Client: The target is a thioredoxin-like fold domain-containing protein from Fibrisoma.

Target sequence: MVELIEFGDFMCPGCRKARQPLLAILSRFDSQVNYRYRHFPNRQQSESWLAAVAVEAARRQGKFWPMYHSLFAQRSLCLDNLSALAVQLGLDVNRFLDDLQDERVYHRIEDDQRAGLLLEVSTTPTLVIDGLRFHGGLTQARLIPLIRQHIRRTTAPVLDTVNRSTGQVHWGDTVQ

Starting nanobody: EVQLVESGGGLVQAGGSLRLSCVASGINVSKAILAWYRQPPGNERDWVATILRRFTEYADSVKGRFTVSRDNAKNTLYLQMNSLEPEDTATYYCWDLRHQIWGQGTLVTVSS

Consultant: All structures and binding outcomes here are computed predictions, so experiments might show something different.

Client: What is the expected outcome of F55Y/R98K, in the binder's CDR2 and CDR3? The starting design has no reliable pose to show what either residue touches.

Consultant: Probably diminished binding. Both changes are conservative, but this candidate also lacks a reliable pose, so contacts cannot explain the decline. The starting design remains the parent, the one we build on.

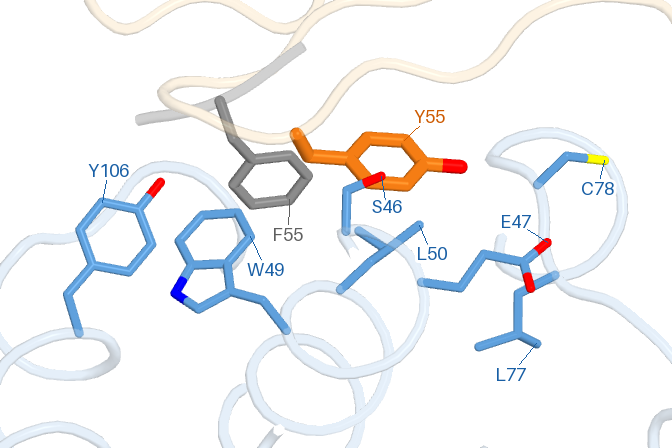
F55Y near target W49, L50 and Y106, with the old side chain gray, the new one orange and target residues blue. Only one of the repeated predictions is pictured each time, with dashes for its possible hydrogen bonds; the text goes by what most predictions agree on, which may be fewer bonds.

Client: Will the target be bound less tightly after L52F/E57L, at two CDR2 positions whose contacts are likewise unknown?

Consultant: No, more tightly, by prediction, and a credible pose emerges. Binder F52 rests against target L50, and binder L57 against target S46 and E47. Removing a negative charge beside E47 may help, though the two changes are not separated. This becomes the parent.

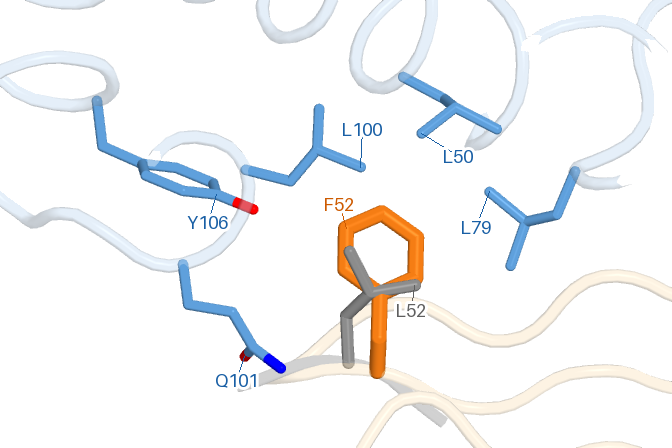
L52F among target L50, L79, L100 and Q101.

Client: Is F55W/R98G favourable? Binder F55 lies against target S46, W49 and Y106, and binder R98 forms a salt bridge with target D98.

Consultant: No, it is predicted to be very unfavourable, and the pose becomes uncertain. Glycine cannot keep the salt bridge and tryptophan may be too bulky, so either could be responsible.

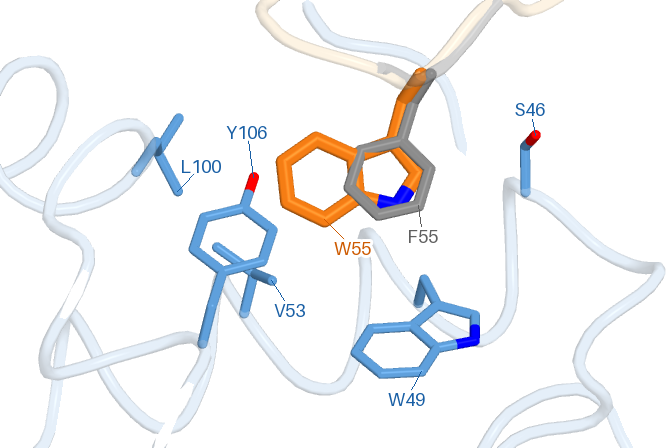
F55W laid onto the parent's pose, near target S46, W49 and Y106.

Client: Does R53G/R98K show enhanced affinity over the parent? In CDR2, R53 touches target Q101 and Y106, hydrogen-bonds to the Q101 backbone and pairs with E103. Binder R98 pairs with target D98.

Consultant: No, predicted affinity is diminished, with no dependable pose. Glycine removes a well-connected side chain, and lysine keeps the charge but has less reach than arginine. Both may contribute.

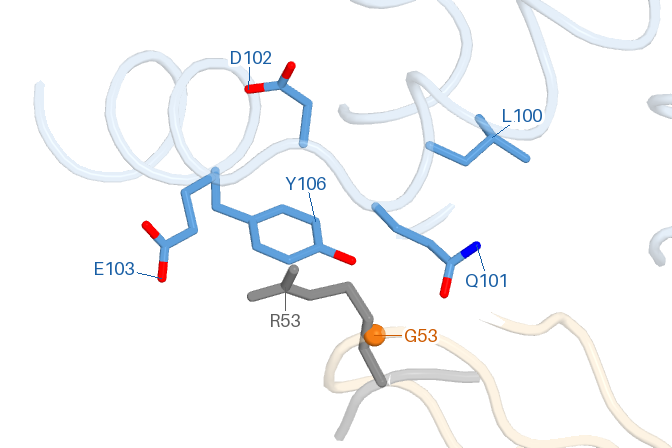
R53G beside target Q101, E103 and Y106.

Client: Is binding lost with F55W/L97V? Binder F55 meets target S46, W49 and Y106, while the binder's L97, in CDR3, meets the target's L79 and L97.

Consultant: Yes, modelled binding declines. The candidate cannot be placed reliably, so crowding by tryptophan and a gap left by the shorter valine are only possibilities.

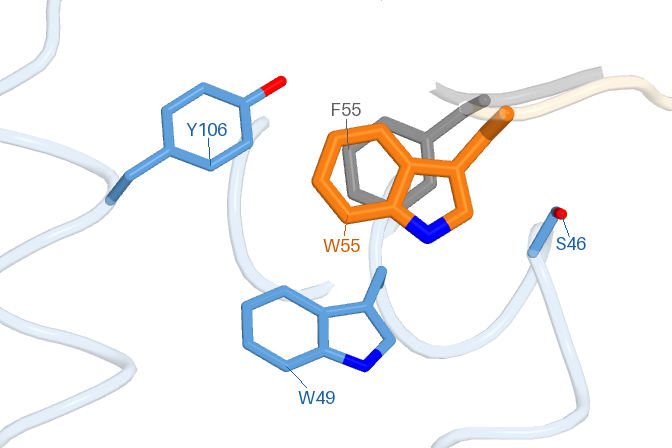
F55W beside target S46, W49 and Y106.

Client: Is R53Y/L97Y a stronger or weaker binder than the parent? It replaces the arginine at target Q101, E103 and Y106, and the leucine at target L79 and L97.

Consultant: Much stronger, the predictions say, and it becomes the parent. Binder Y53 leans on target Q101 and hydrogen-bonds to E103, while binder Y97 leans on target L79 and hydrogen-bonds to S83. Binder R54 also switches its salt bridge from target E110 to E103. A ring tipped with a hydroxyl plausibly suits these partly polar patches, but neither tyrosine can take sole credit.

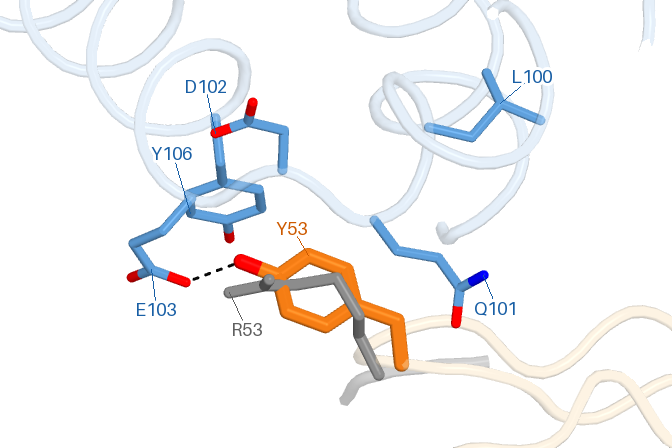
R53Y next to target Q101, E103 and Y106.

Client: What should we expect from F52L/F55Y? Binder F52 now contacts target L50, L79, L100 and Q101, and binder F55 contacts target W49, L50 and V53.

Consultant: Probably greatly diminished binding. The pose moves, leaving binder L52 against target L100 and Y106, while binder Y55 touches Y106 and hydrogen-bonds to target E110. The polar links to target E103 disappear. The new hydroxyl may draw the loop away from the hydrophobic patch, though its effect is not isolated.

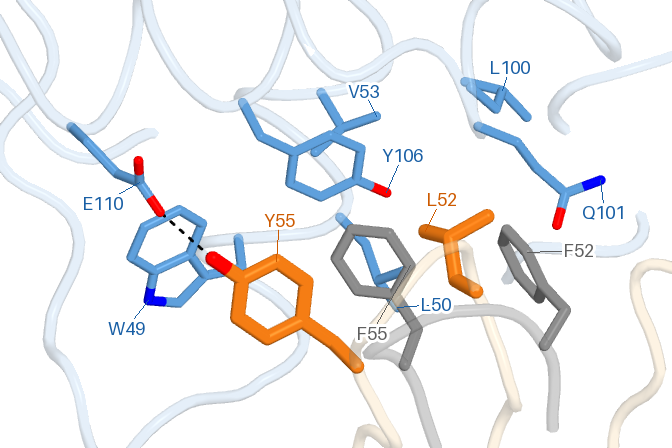
F52L/F55Y with target W49, L50, L100, Y106 and E110.

Client: Will the target be held less tightly after F55K/R98K? The phenylalanine covers target W49, L50 and V53, and the arginine touches target L97 and pairs with D98.

Consultant: Yes, far less tightly in the prediction, with no trustworthy pose. Putting a charge on that hydrophobic patch is probably costly, and R98K may add to the loss.

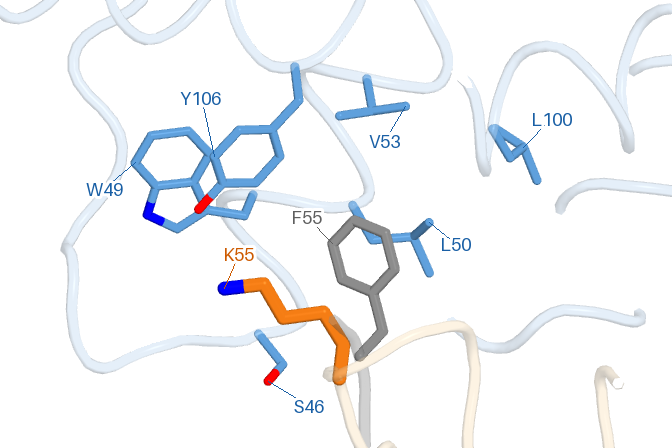
F55K laid onto the parent's pose, near target W49, L50 and V53.

Client: Could you say whether F55Y/Y97L is favourable? Binder F55 sits on that same patch, and binder Y97 touches target L79 and hydrogen-bonds to S83.

Consultant: It is computed to be highly unfavourable. Binder Y55 keeps only target W49, and binder L97 touches target L79 and L97 without a hydrogen bond. Poorer packing and the missing polar link could both matter.

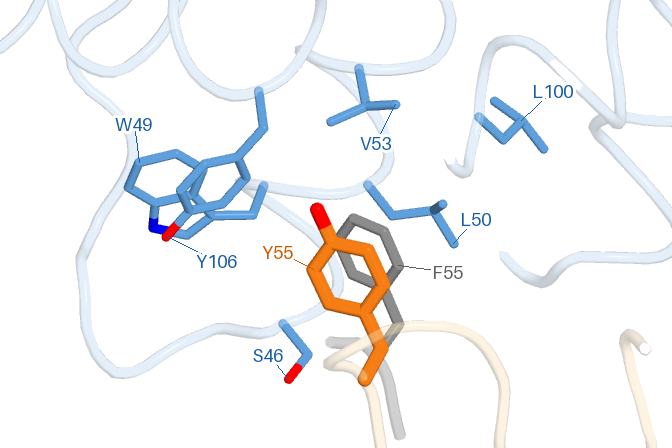
F55Y against target W49, L50 and V53.

Client: Does F55L alone enhance affinity, replacing the ring that lies on target W49, L50 and V53?

Consultant: Yes, predicted affinity is enhanced, making this the parent. Binder L55 keeps target W49 and L50 and reaches Y106. Binder R54 returns from target E103 to E110, and binder Y53 loses its hydrogen bond. Leucine seems to fit between the target's aromatic rings better than phenylalanine while staying hydrophobic.

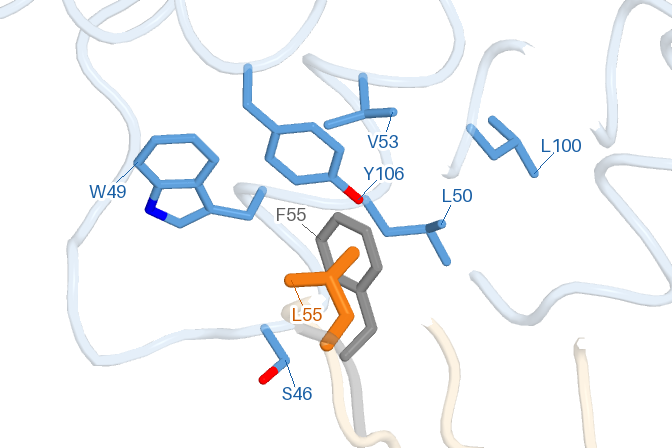
F55L among target W49, L50 and Y106.

Client: Is binding lost with A32M/R98S? A32, in CDR1, only grazes target Q101, and binder R98 has its salt bridge to target D98.

Consultant: Yes, predicted binding declines sharply. The backbone of binder M32 hydrogen-bonds to target Q101, but binder S98 merely brushes target L97 and Q101. The lost charge pair is a likely cause, although methionine may share the blame.

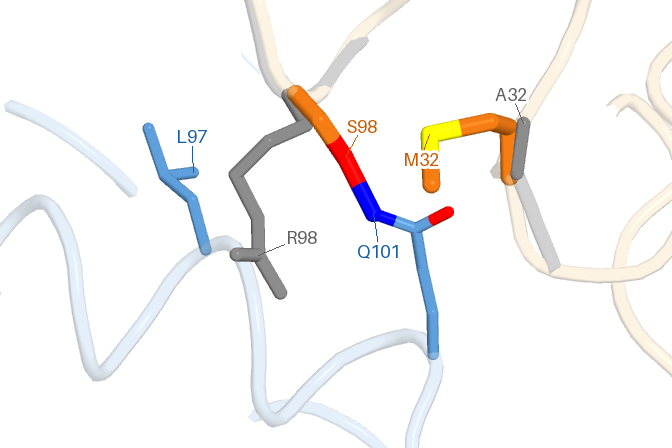
A32M/R98S near target L97 and Q101, with the parent laid onto the new pose.

Client: Is K31H/T56N stronger or weaker than the parent? K31 in CDR1 and T56 in CDR2 make backbone hydrogen bonds to target Q101 and S46, respectively.

Consultant: Weaker, as modelled. Binder N56 keeps the bond to S46, whereas binder H31 hardly reaches Q101. That points tentatively to position 31, since even a backbone bond can depend on how a side chain seats its loop.

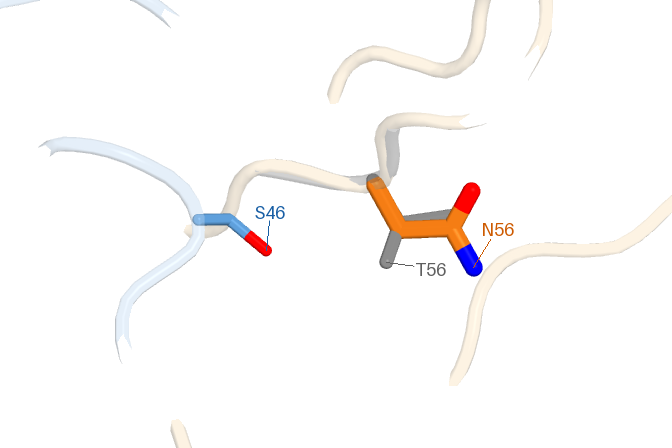
T56N beside target S46.

Client: What is the expected outcome of L55V, shortening the leucine that touches target W49, L50 and Y106?

Consultant: Probably diminished binding. Valine retains only Y106, and contacts elsewhere with target C78, D80 and Q101 drop away. Hydrophobicity alone appears insufficient here, because the side chain also needs reach.

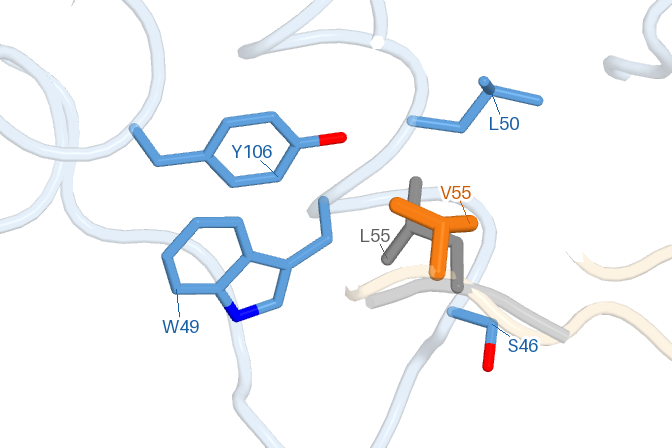
L55V with target W49, L50 and Y106.

Client: Will binding be looser after L55F/Y97L? Binder L55 meets target W49, L50 and Y106, and binder Y97 touches target L79 and now hydrogen-bonds to D80.

Consultant: Yes, it is predicted to be much looser. Binder F55 touches W49 and Y106 but misses L50, and binder L97 meets target L79 and L97 with no bond to D80. Phenylalanine versus leucine alone makes a more moderate difference, which suggests that losing the tyrosine adds its own cost.

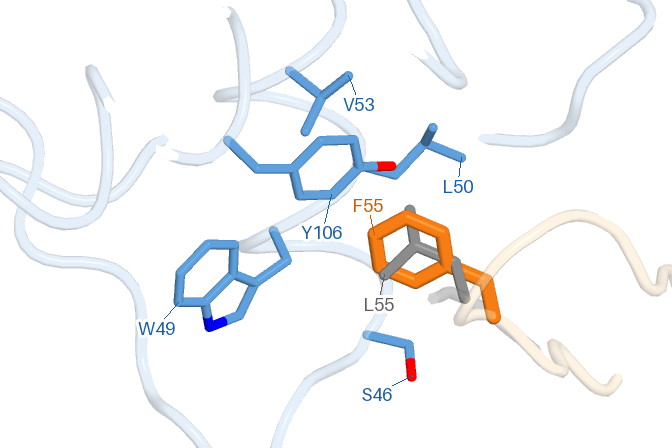
L55F near target W49, L50 and Y106.

Client: Is Y53M/Q100R favourable? Binder Y53 lies along target Q101, E103 and Y106, while Q100, in CDR3, has no lasting contact.

Consultant: Yes, favourable by prediction, and it becomes the parent. Binder M53 keeps the same partners, and binder R100 just skims target V93 and N94. Flexible methionine may fit more easily, or the added positive charge may suit an acidic surface, but the contacts do not clearly explain the gain.

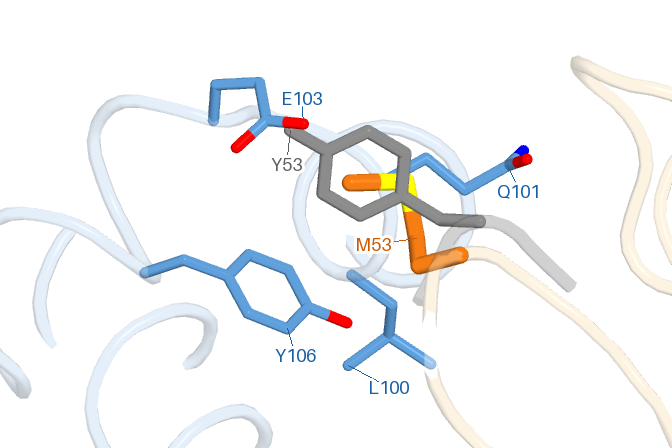
Y53M alongside target Q101, E103 and Y106.

Client: Does L57A enhance affinity over the parent? Binder L57 rests on target S46, E47 and L50.

Consultant: No, computed affinity is greatly diminished. Alanine makes no persistent contact with the target. As this is the only change, the leucine's packing looks like a major support of the interface.

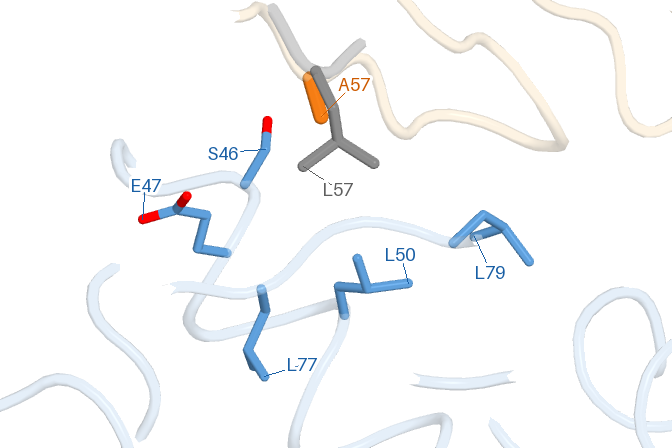
L57A facing target S46, E47 and L50.

Client: Is binding lost with I33P/Y97W? I33, in CDR1, contacts target L79, L97 and Q101, and binder Y97 touches target L79 and bonds to D80.

Consultant: Yes, expected binding declines steeply. Binder P33 scarcely meets L79 and Q101, while binder W97 lies against target L79, D80 and L97 without the hydrogen bond. Lost packing, a backbone constrained by proline and the missing hydroxyl could each contribute.

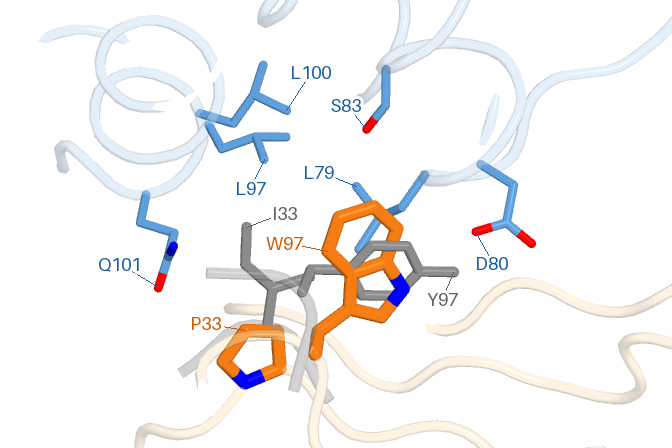
I33P/Y97W near target L79, D80, L97 and Q101.

Client: Is F52V stronger or weaker than the parent? Binder F52 sits against target L50, L79 and L100.

Consultant: Neither, it is predicted to be about on par, and the parent stays. Valine keeps only L100, while binder L55 gains target Y106 and binder L57 loses target S46. Nearby adjustment may compensate, and the ring seems dispensable in this setting.

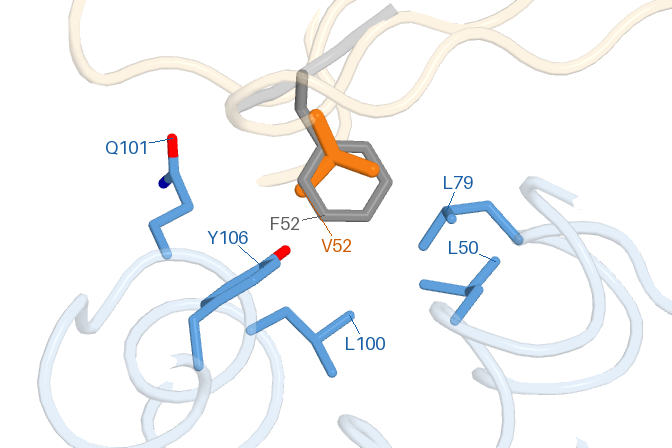
F52V among target L50, L79, L100 and Y106.

Client: Which design comes out best overall?

Consultant: The one carrying L52F/R53M/F55L/E57L/L97Y/Q100R. It is predicted to bind far better than the starting nanobody, with a confidently modelled interface.

Final sequence: EVQLVESGGGLVQAGGSLRLSCVASGINVSKAILAWYRQPPGNERDWVATIFMRLTLYADSVKGRFTVSRDNAKNTLYLQMNSLEPEDTATYYCWDYRHRIWGQGTLVTVSS

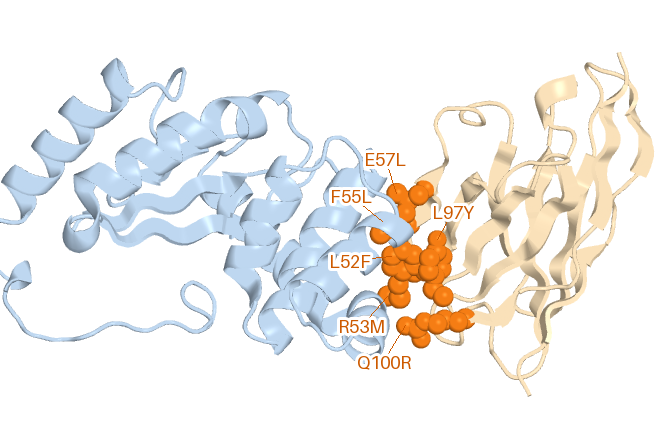
The whole final complex, with the target pale blue, the binder pale orange and side chains that differ from the start as orange spheres.

Client: What does this target want from a binder?

Consultant: The predictions favour hydrophobic CDR2 side chains against the target helix bearing S46, E47, W49 and L50. The clearest evidence is for leucine at binder positions 55 and 57. Position 52 tolerates phenylalanine or valine, and methionine or tyrosine at 53 appears to suit target Q101 and E103.

They also favour binder Y97, which combines packing on target L79 with a hydrogen bond, and R98 opposite target D98, although this evidence comes from paired changes. Binder I33 adds packing and the K31 backbone bonds to target Q101. Binder R54 pairs with target E103 and E110, and framework Y37 and W47 meet target D80 and C78, but no candidate tests these residues.

The predictions argue against shrinking binder 57 to alanine or 55 to valine. Less directly, they disfavour tyrosine, tryptophan or lysine at 55, proline at 33, glycine at 53, and giving up the tyrosine at 97 or the arginine at 98.